# Editing a nanobody against a DUF1659 protein

The target was a DUF1659 domain-containing protein from Vagococcus lutrae.

Target sequence, possibly a single domain of the protein: MKEWISNQVELHFAVDGEEKMKKQTISNIIQNPAESDVLAYARLIERLVPEKMNLDSTVLVEKTRFTA

Starting nanobody, numbered sequentially along its chain: QVQLVESGGGLVQAGGSLRLSCAVSGRISSNAYMGWFRQAPGKEREFVATIIAGDDEPLYADSVKGRFTISRDTAKNMVFLQMNSLKIEDTALYYCAVLNLVLLGRSGSGLAYLYWGQGTQVTVSS

Structure prediction before any mutation:
């Protein structure tokens, strides 16, 4: 049996003056989210982070369970 | 239909402490972003701190790191800003902000709404 469990969206930020990127995670994302919605969320969250953080990429993380 | 009411501002001497509260009325998602911003007279609104419901670490402006702590009471739908070691430069109108990510149902809309409060004044004197 194949069962979708959950989705998360990871926002990966480049930080001015730092080598390591920072990640912010949005949980409880619906199944099969539209790309345009995911990117719109990311742009809105960018307004709520320090100015030195610049959005580099957005990653959809899907979790699915398989059982016999 | 989300409303934000800030409280806890006031007049305080430099080196003192204040605790700001933001009461959020209305329905917000478990993955909402919540934060504090501030605006001093003649200046642009600037980021202070944000917190998301989840395991991610809160974010702070460099100017407040180590002095301010953001926290959330999920059961009461409140967000707080503990401000310690206050400086004259912290004088500003402090705003609560909520980005509500409305992801309803299996085929729900990916709607997102950014709400702002009216602000609470913090004045730090020498």

All structures and binding effects here were computed rather than measured, so experiments might show something different.

## 1. Y33I and I52F

Owing to Y33I in CDR1 and I52F in CDR2, the modelled complex strengthened greatly. Binder I33 kept the contacts that tyrosine had made with I45 and L48 on the target's helix. Binder I52 had only grazed the strand at target Q24, T25 and I26, whereas F52 lay against both Q24 and I45. The larger ring plausibly filled space between strand and helix, though the credit could not be divided between the edits.

Elsewhere, binder N31 gained a hydrogen bond to the backbone of target N28, the backbone of binder E57 bonded to target Q24, and binder L104 reached target Y41. Binder D56 lost its packing against target T25. Both edits were carried forward in the new running best.

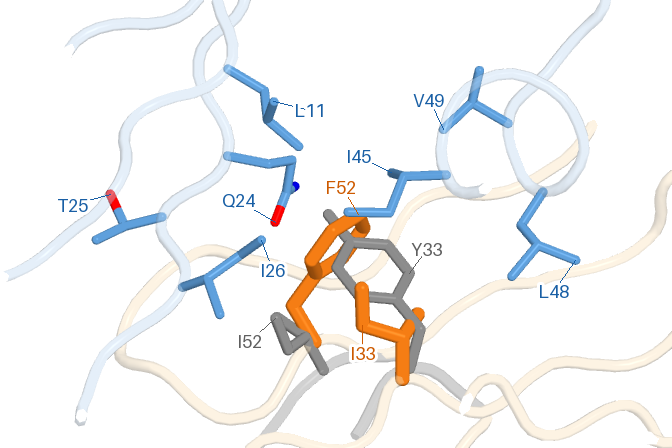
Y33I and I52F near target Q24, I26, I45 and L48, with old side chains in gray, new ones in orange and target residues in blue. Each close-up shows one of several predicted models, with close polar atoms joined by dashes; the description keeps to bonds found in a majority of the models.

## 2. E57Y

For E57Y in CDR2, the model expected binding to fall. Binder position 57 held target Q24 through a backbone hydrogen bond both before and after the edit. The aromatic ring found no new partner, and the unchanged contacts did not explain the decline. The running best kept E57.

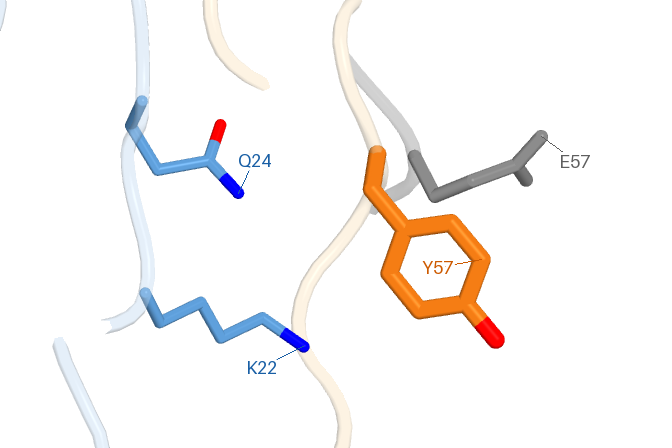
E57Y with target K22 and Q24.

## 3. N31R

Under the N31R variant, in CDR1, interaction with the target was predicted to be disfavoured. Binder N31 had rested against target I26 and hydrogen-bonded to the backbones of S27 and N28. Arginine kept the I26 contact and the N28 bond, and also leaned on N28, but gave up the bond to S27. Binder L104 lost touch with target D37 and V38 as well. A short amide probably matched this stretch of exposed backbone better than a long, flexible cation. The edit was dropped.

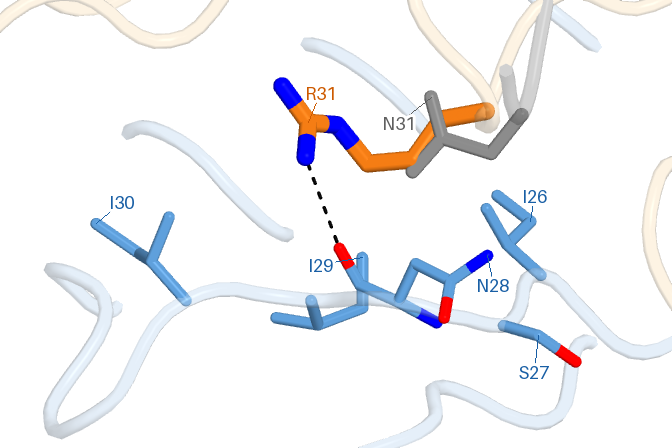
N31R beside the target segment from I26 to I30.

## 4. E57V and R106I

With E57V in CDR2 and R106I in CDR3, the predicted complex weakened. Binder V57 preserved the backbone bond to target Q24, and I106, like the arginine before it, only brushed target I30. Neither hydrophobic side chain added a contact.

The differences lay elsewhere. Binder D56 regained its packing against target T25, but binder L104 left target D37 and V38, and binder K65 came near the like charge of target K52. The last two shifts may have contributed, though they could not be traced to either edit. Neither edit was kept.

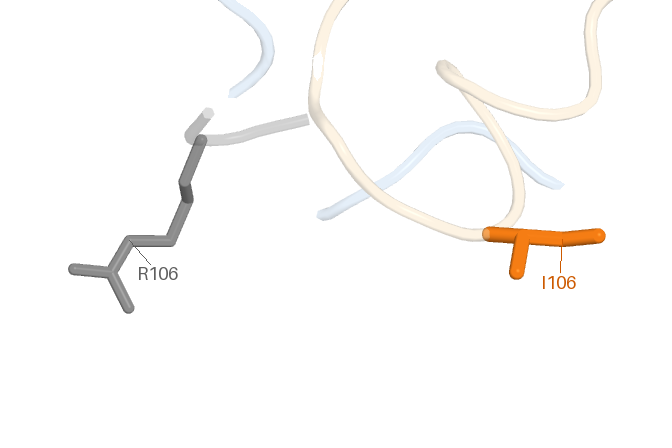
R106I, with the old binder laid onto the new pose and no target residue close enough to be drawn.

## 5. F52Y and G105P

For F52Y in CDR2 together with G105P in CDR3, the model expected binding to fall steeply. Binder Y52 met target Q24 and I45 as phenylalanine had, with no hydrogen bond from its added hydroxyl. Binder G105 had skimmed target I30, A34 and D37, while P105 skimmed only I30. Its neighbour L104 lost target I29, D37 and V38.

Proline restricts the backbone far more than glycine does and may have pulled the loop out of shape. An unpaired hydroxyl near target I45 could also have been costly, and the variant did not separate these possibilities. The running best was unchanged.

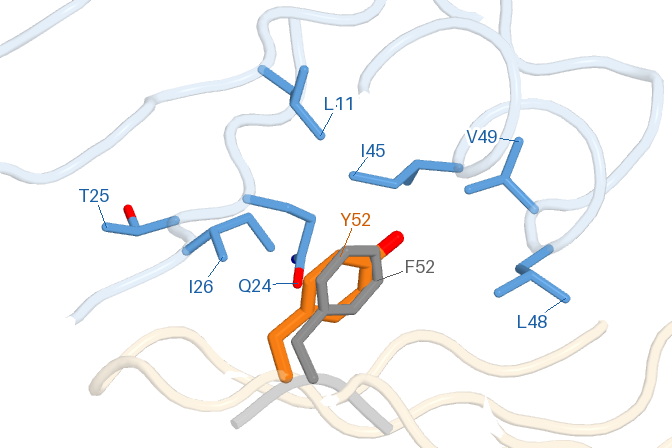
F52Y among target L11, Q24, I26, I45 and V49.

## 6. L103Y

Under the L103Y variant, in CDR3, predicted interaction with the target was essentially unaffected. Binder L103 had made only glancing contact with target Y41, whereas tyrosine spread across I30, D37 and Y41. Meanwhile, binder N31 lost its bond to the backbone of target N28. The added packing may have been offset by that loss, or may simply have been worth little. L103 stayed.

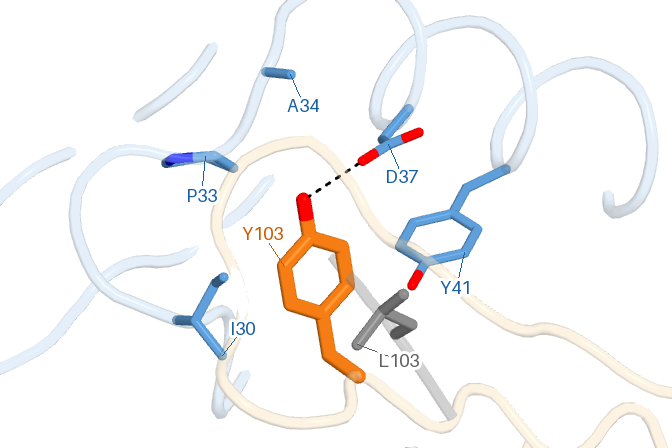
L103Y with target I30, D37 and Y41.

## 7. L104Y

Owing to L104Y in CDR3, the modelled complex weakened. Binder L104 had nestled among target I29, D37, V38 and Y41, where a loop meets the helix. Tyrosine lost that seat and only grazed I30 and D37. The site seemed to suit a branched aliphatic side chain better than a longer, rigid ring with a polar tip. The edit was discarded.

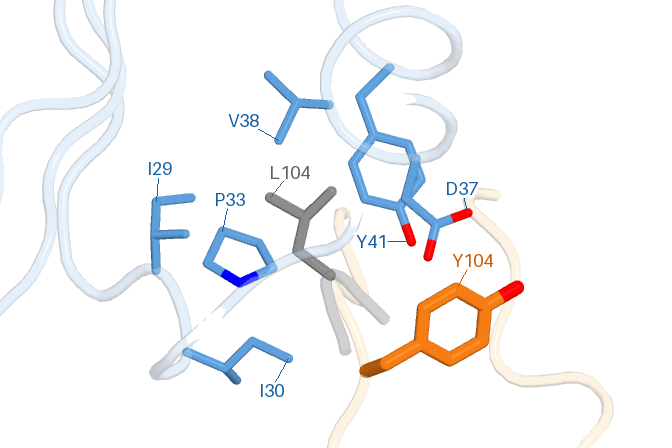
L104Y near target I29, I30, D37, V38 and Y41.

## 8. I33L

For I33L in CDR1, the model expected binding to fall. Binder I33 had touched both I45 and L48 on the target's helix, but leucine reached only I45. The variant also removed a close approach between binder K65 and target K22, both positive, without rescuing the outcome. Leucine and isoleucine are the same size and differ in where they branch, so the result suggested that shape, and with it the reach to target L48, mattered here. I33 was retained.

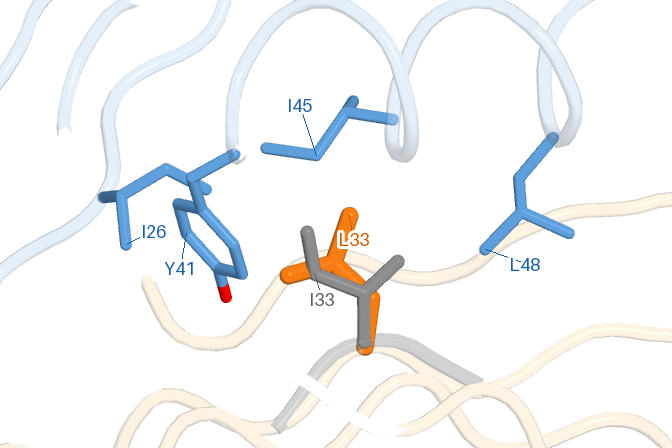
I33L facing target I26, Y41, I45 and L48.

## 9. F52N and L103V

Under the variant combining F52N in CDR2 with L103V in CDR3, interaction was predicted to be disfavoured. Binder N52 exchanged the ring's packing against target Q24 and I45 for hydrogen bonds to Q24 and the backbone of T25. Binder V103 settled against target I30, where leucine had brushed Y41. Hydrogen bonds from binder N31 to target N28 and from binder E57 to target Q24 disappeared.

The new polar contacts probably did not make up for the lost cover over hydrophobic I45, although a contribution from L103V could not be excluded. Both edits were set aside.

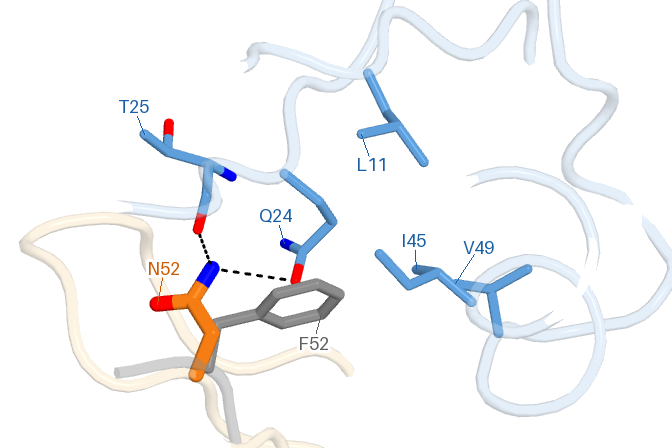
F52N with target L11, Q24, T25, I45 and V49.

## 10. N31K and L104F

With N31K in CDR1 and L104F in CDR3, the predicted complex weakened sharply. Binder K31 touched target N28 and bonded to its backbone, but lost asparagine's contact with I26 and its bond to S27. Binder S30 also lost its hydrogen bond to target N28, and binder K65 approached the like charge of target K52.

Binder F104 kept leucine's partners, target I29, D37, V38 and Y41. The visible damage thus centred on CDR1, echoing N31R, but the ring at 104 might still have fitted less comfortably. Neither edit was carried forward.

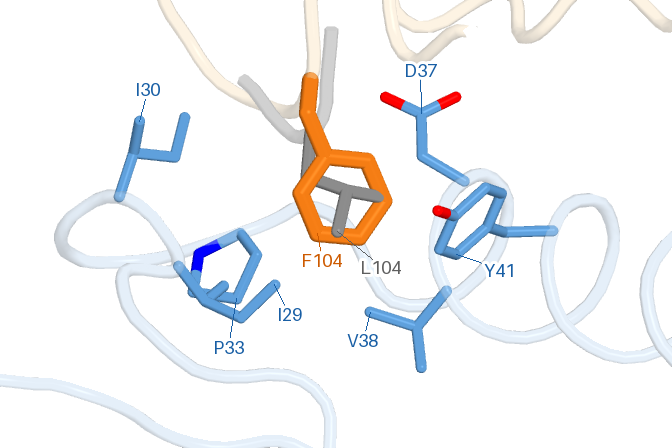
L104F among target I29, D37, V38 and Y41.

## 11. L103A

For L103A in CDR3, the model expected binding to hold. Where binder L103 had just brushed target Y41, alanine sat against it and formed a hydrogen bond to it through the backbone. Binder L104 also gained a backbone-to-backbone bond with target I30. Since tyrosine and alanine both performed about as well as leucine, side-chain size at 103 appeared to matter little. The running best remained as it was.

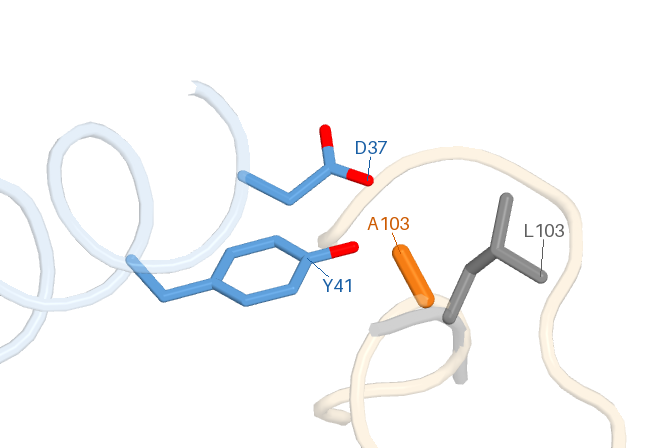
L103A beside target D37 and Y41.

## 12. L99V

Under the L99V variant, in CDR3, interaction was predicted to be disfavoured. Binder L99 had spanned L44, I45 and L48 on the target's helix, and the shorter valine missed I45. Binder L104 also lost target D37 and V38. A new contact between binder L114 and target R47, and the separation of binder K65 from target K22, did not compensate. Leucine's extra length was probably needed to cover this hydrophobic face, and L99 was kept.

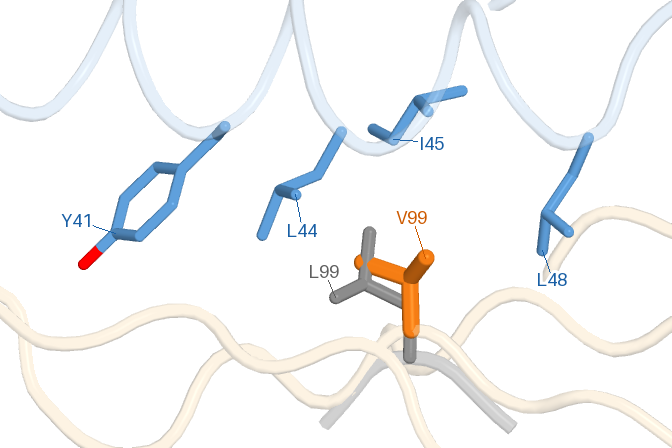
L99V against target Y41, L44, I45 and L48.

## 13. L114W

Owing to L114W in CDR3, the modelled complex weakened greatly. Tryptophan kept leucine's contact with target L48 and added R47, while binder D62 came to rest against target K52. However, binder N31 lost its bond to the backbone of target N28, binder L104 lost target D37, and binder K65 drew near the like charge of K52. The bulky indole may have shifted the whole nanobody, gaining local contact at the expense of fit elsewhere. The edit was not kept.

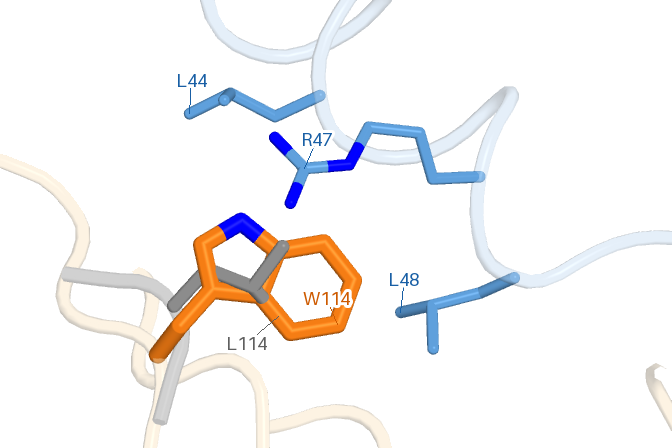
L114W near target L44, R47 and L48.

## 14. L59M and L114M

For L59M in CDR2 together with L114M in CDR3, the model expected binding to fall. Binder M59 retained leucine's contacts with target Q24, V49, P50 and M53 and extended to F13. Binder M114 kept target L48 and added R47, and binder K65 moved away from target K22.

These contacts did not account for the decline. Methionine is more flexible than leucine and may have cost more to fix in place, but neither edit was tested alone. Both leucines stayed.

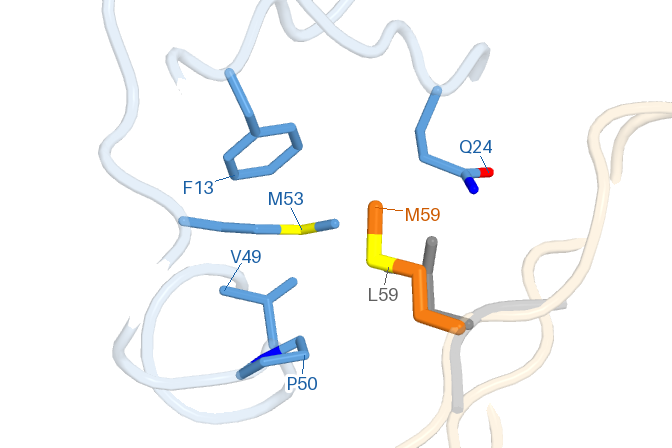
L59M with target F13, Q24, V49, P50 and M53.

## 15. D56N and E57P

Under the variant combining D56N and E57P in CDR2, interaction was predicted to be favoured. Binder N56 kept aspartate's contact with target Q24 and its bond to the backbone of T25, while trading a further hydrogen bond to T25 for packing against it. Binder P57 preserved the backbone bond to target Q24. Binder N31 lost its bond to the backbone of target N28.

The contacts alone did not explain the gain. Proline may have steadied a useful backbone shape in a way that tyrosine and valine had not, or neutralising position 56 may have eased its burial against the strand. Both edits entered the running best, with the credit unresolved.

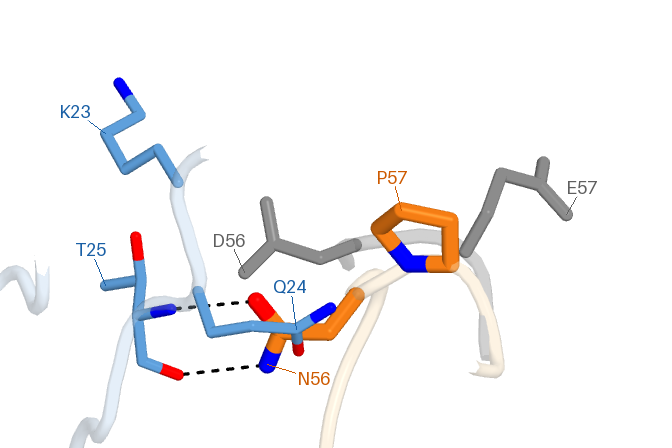
D56N and E57P alongside target K23, Q24 and T25.

## 16. A112P

Owing to A112P in CDR3, the modelled complex strengthened. Binder P112 only grazed target Y41, which alanine had contacted more fully, but other parts of the loop closed in. Binder L99 reached Y41, the backbone of binder N100 hydrogen-bonded to it, and binder L103 met target D37. Binder S30 lost its bond to target N28. Proline therefore seemed to act indirectly, by holding CDR3 in a shape suited to the helix. The edit was carried forward.

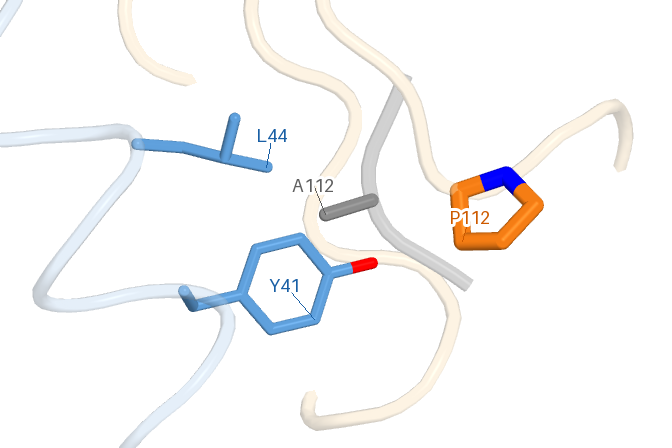
A112P near target Y41 and L44.

## The final design

Variant 16 was the best overall, carrying Y33I, I52F, D56N, E57P and A112P. It was predicted to bind far better than the starting nanobody, and its interface was modelled with confidence.

Final sequence: QVQLVESGGGLVQAGGSLRLSCAVSGRISSNAIMGWFRQAPGKEREFVATIFAGDNPPLYADSVKGRFTISRDTAKNMVFLQMNSLKIEDTALYYCAVLNLVLLGRSGSGLPYLYWGQGTQVTVSS

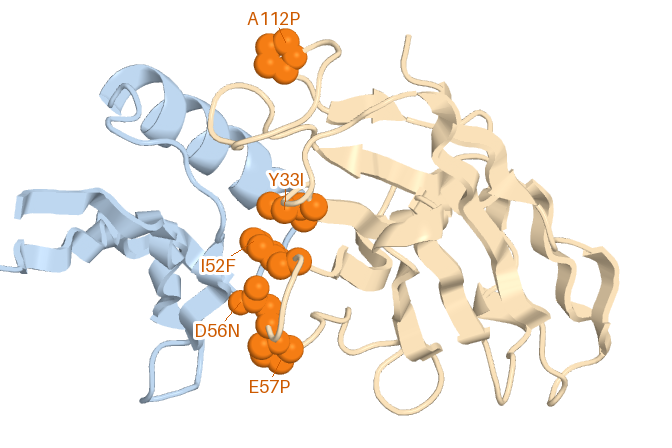
The whole final complex, with the target in pale blue, the binder in pale orange and side chains that differ from the start as orange spheres.

## What this target wants from a binder

The predictions favoured closely fitted hydrophobic cover over the target's helix at Y41, L44, I45 and L48. Isoleucine at binder 33 and leucine at 99, 104 and 114 served best among the residues tried, with L104 seated between target I29, D37, V38 and Y41. Binder F52 bridged helix and strand, while L59 covered target V49, P50 and M53. The untested framework residues F37 and F47 also lay against target L48.

At the polar edges, the predictions favoured neutral amides at binder 31 and 56 that bonded to the target's backbone at S27 and T25. In the final model, the CDR3 backbone also bonded to target Y41, N28 and I30, and binder D62 formed a salt bridge with target K52. Proline was favoured at binder 112 and, together with N56, at 57, while position 103 tolerated both small and large side chains.

The predictions argued against long cations at binder 31, leucine at 33, tyrosine at 57 or 104, valine at 99 and tryptophan at 114. Polar replacements for F52, proline at 105, phenylalanine at 104 and methionine at 59 or 114 were suspect too, though each was seen only alongside another edit. Added contacts were often not enough to improve predicted binding, and the favoured designs kept CDR3 seated against the target's helix.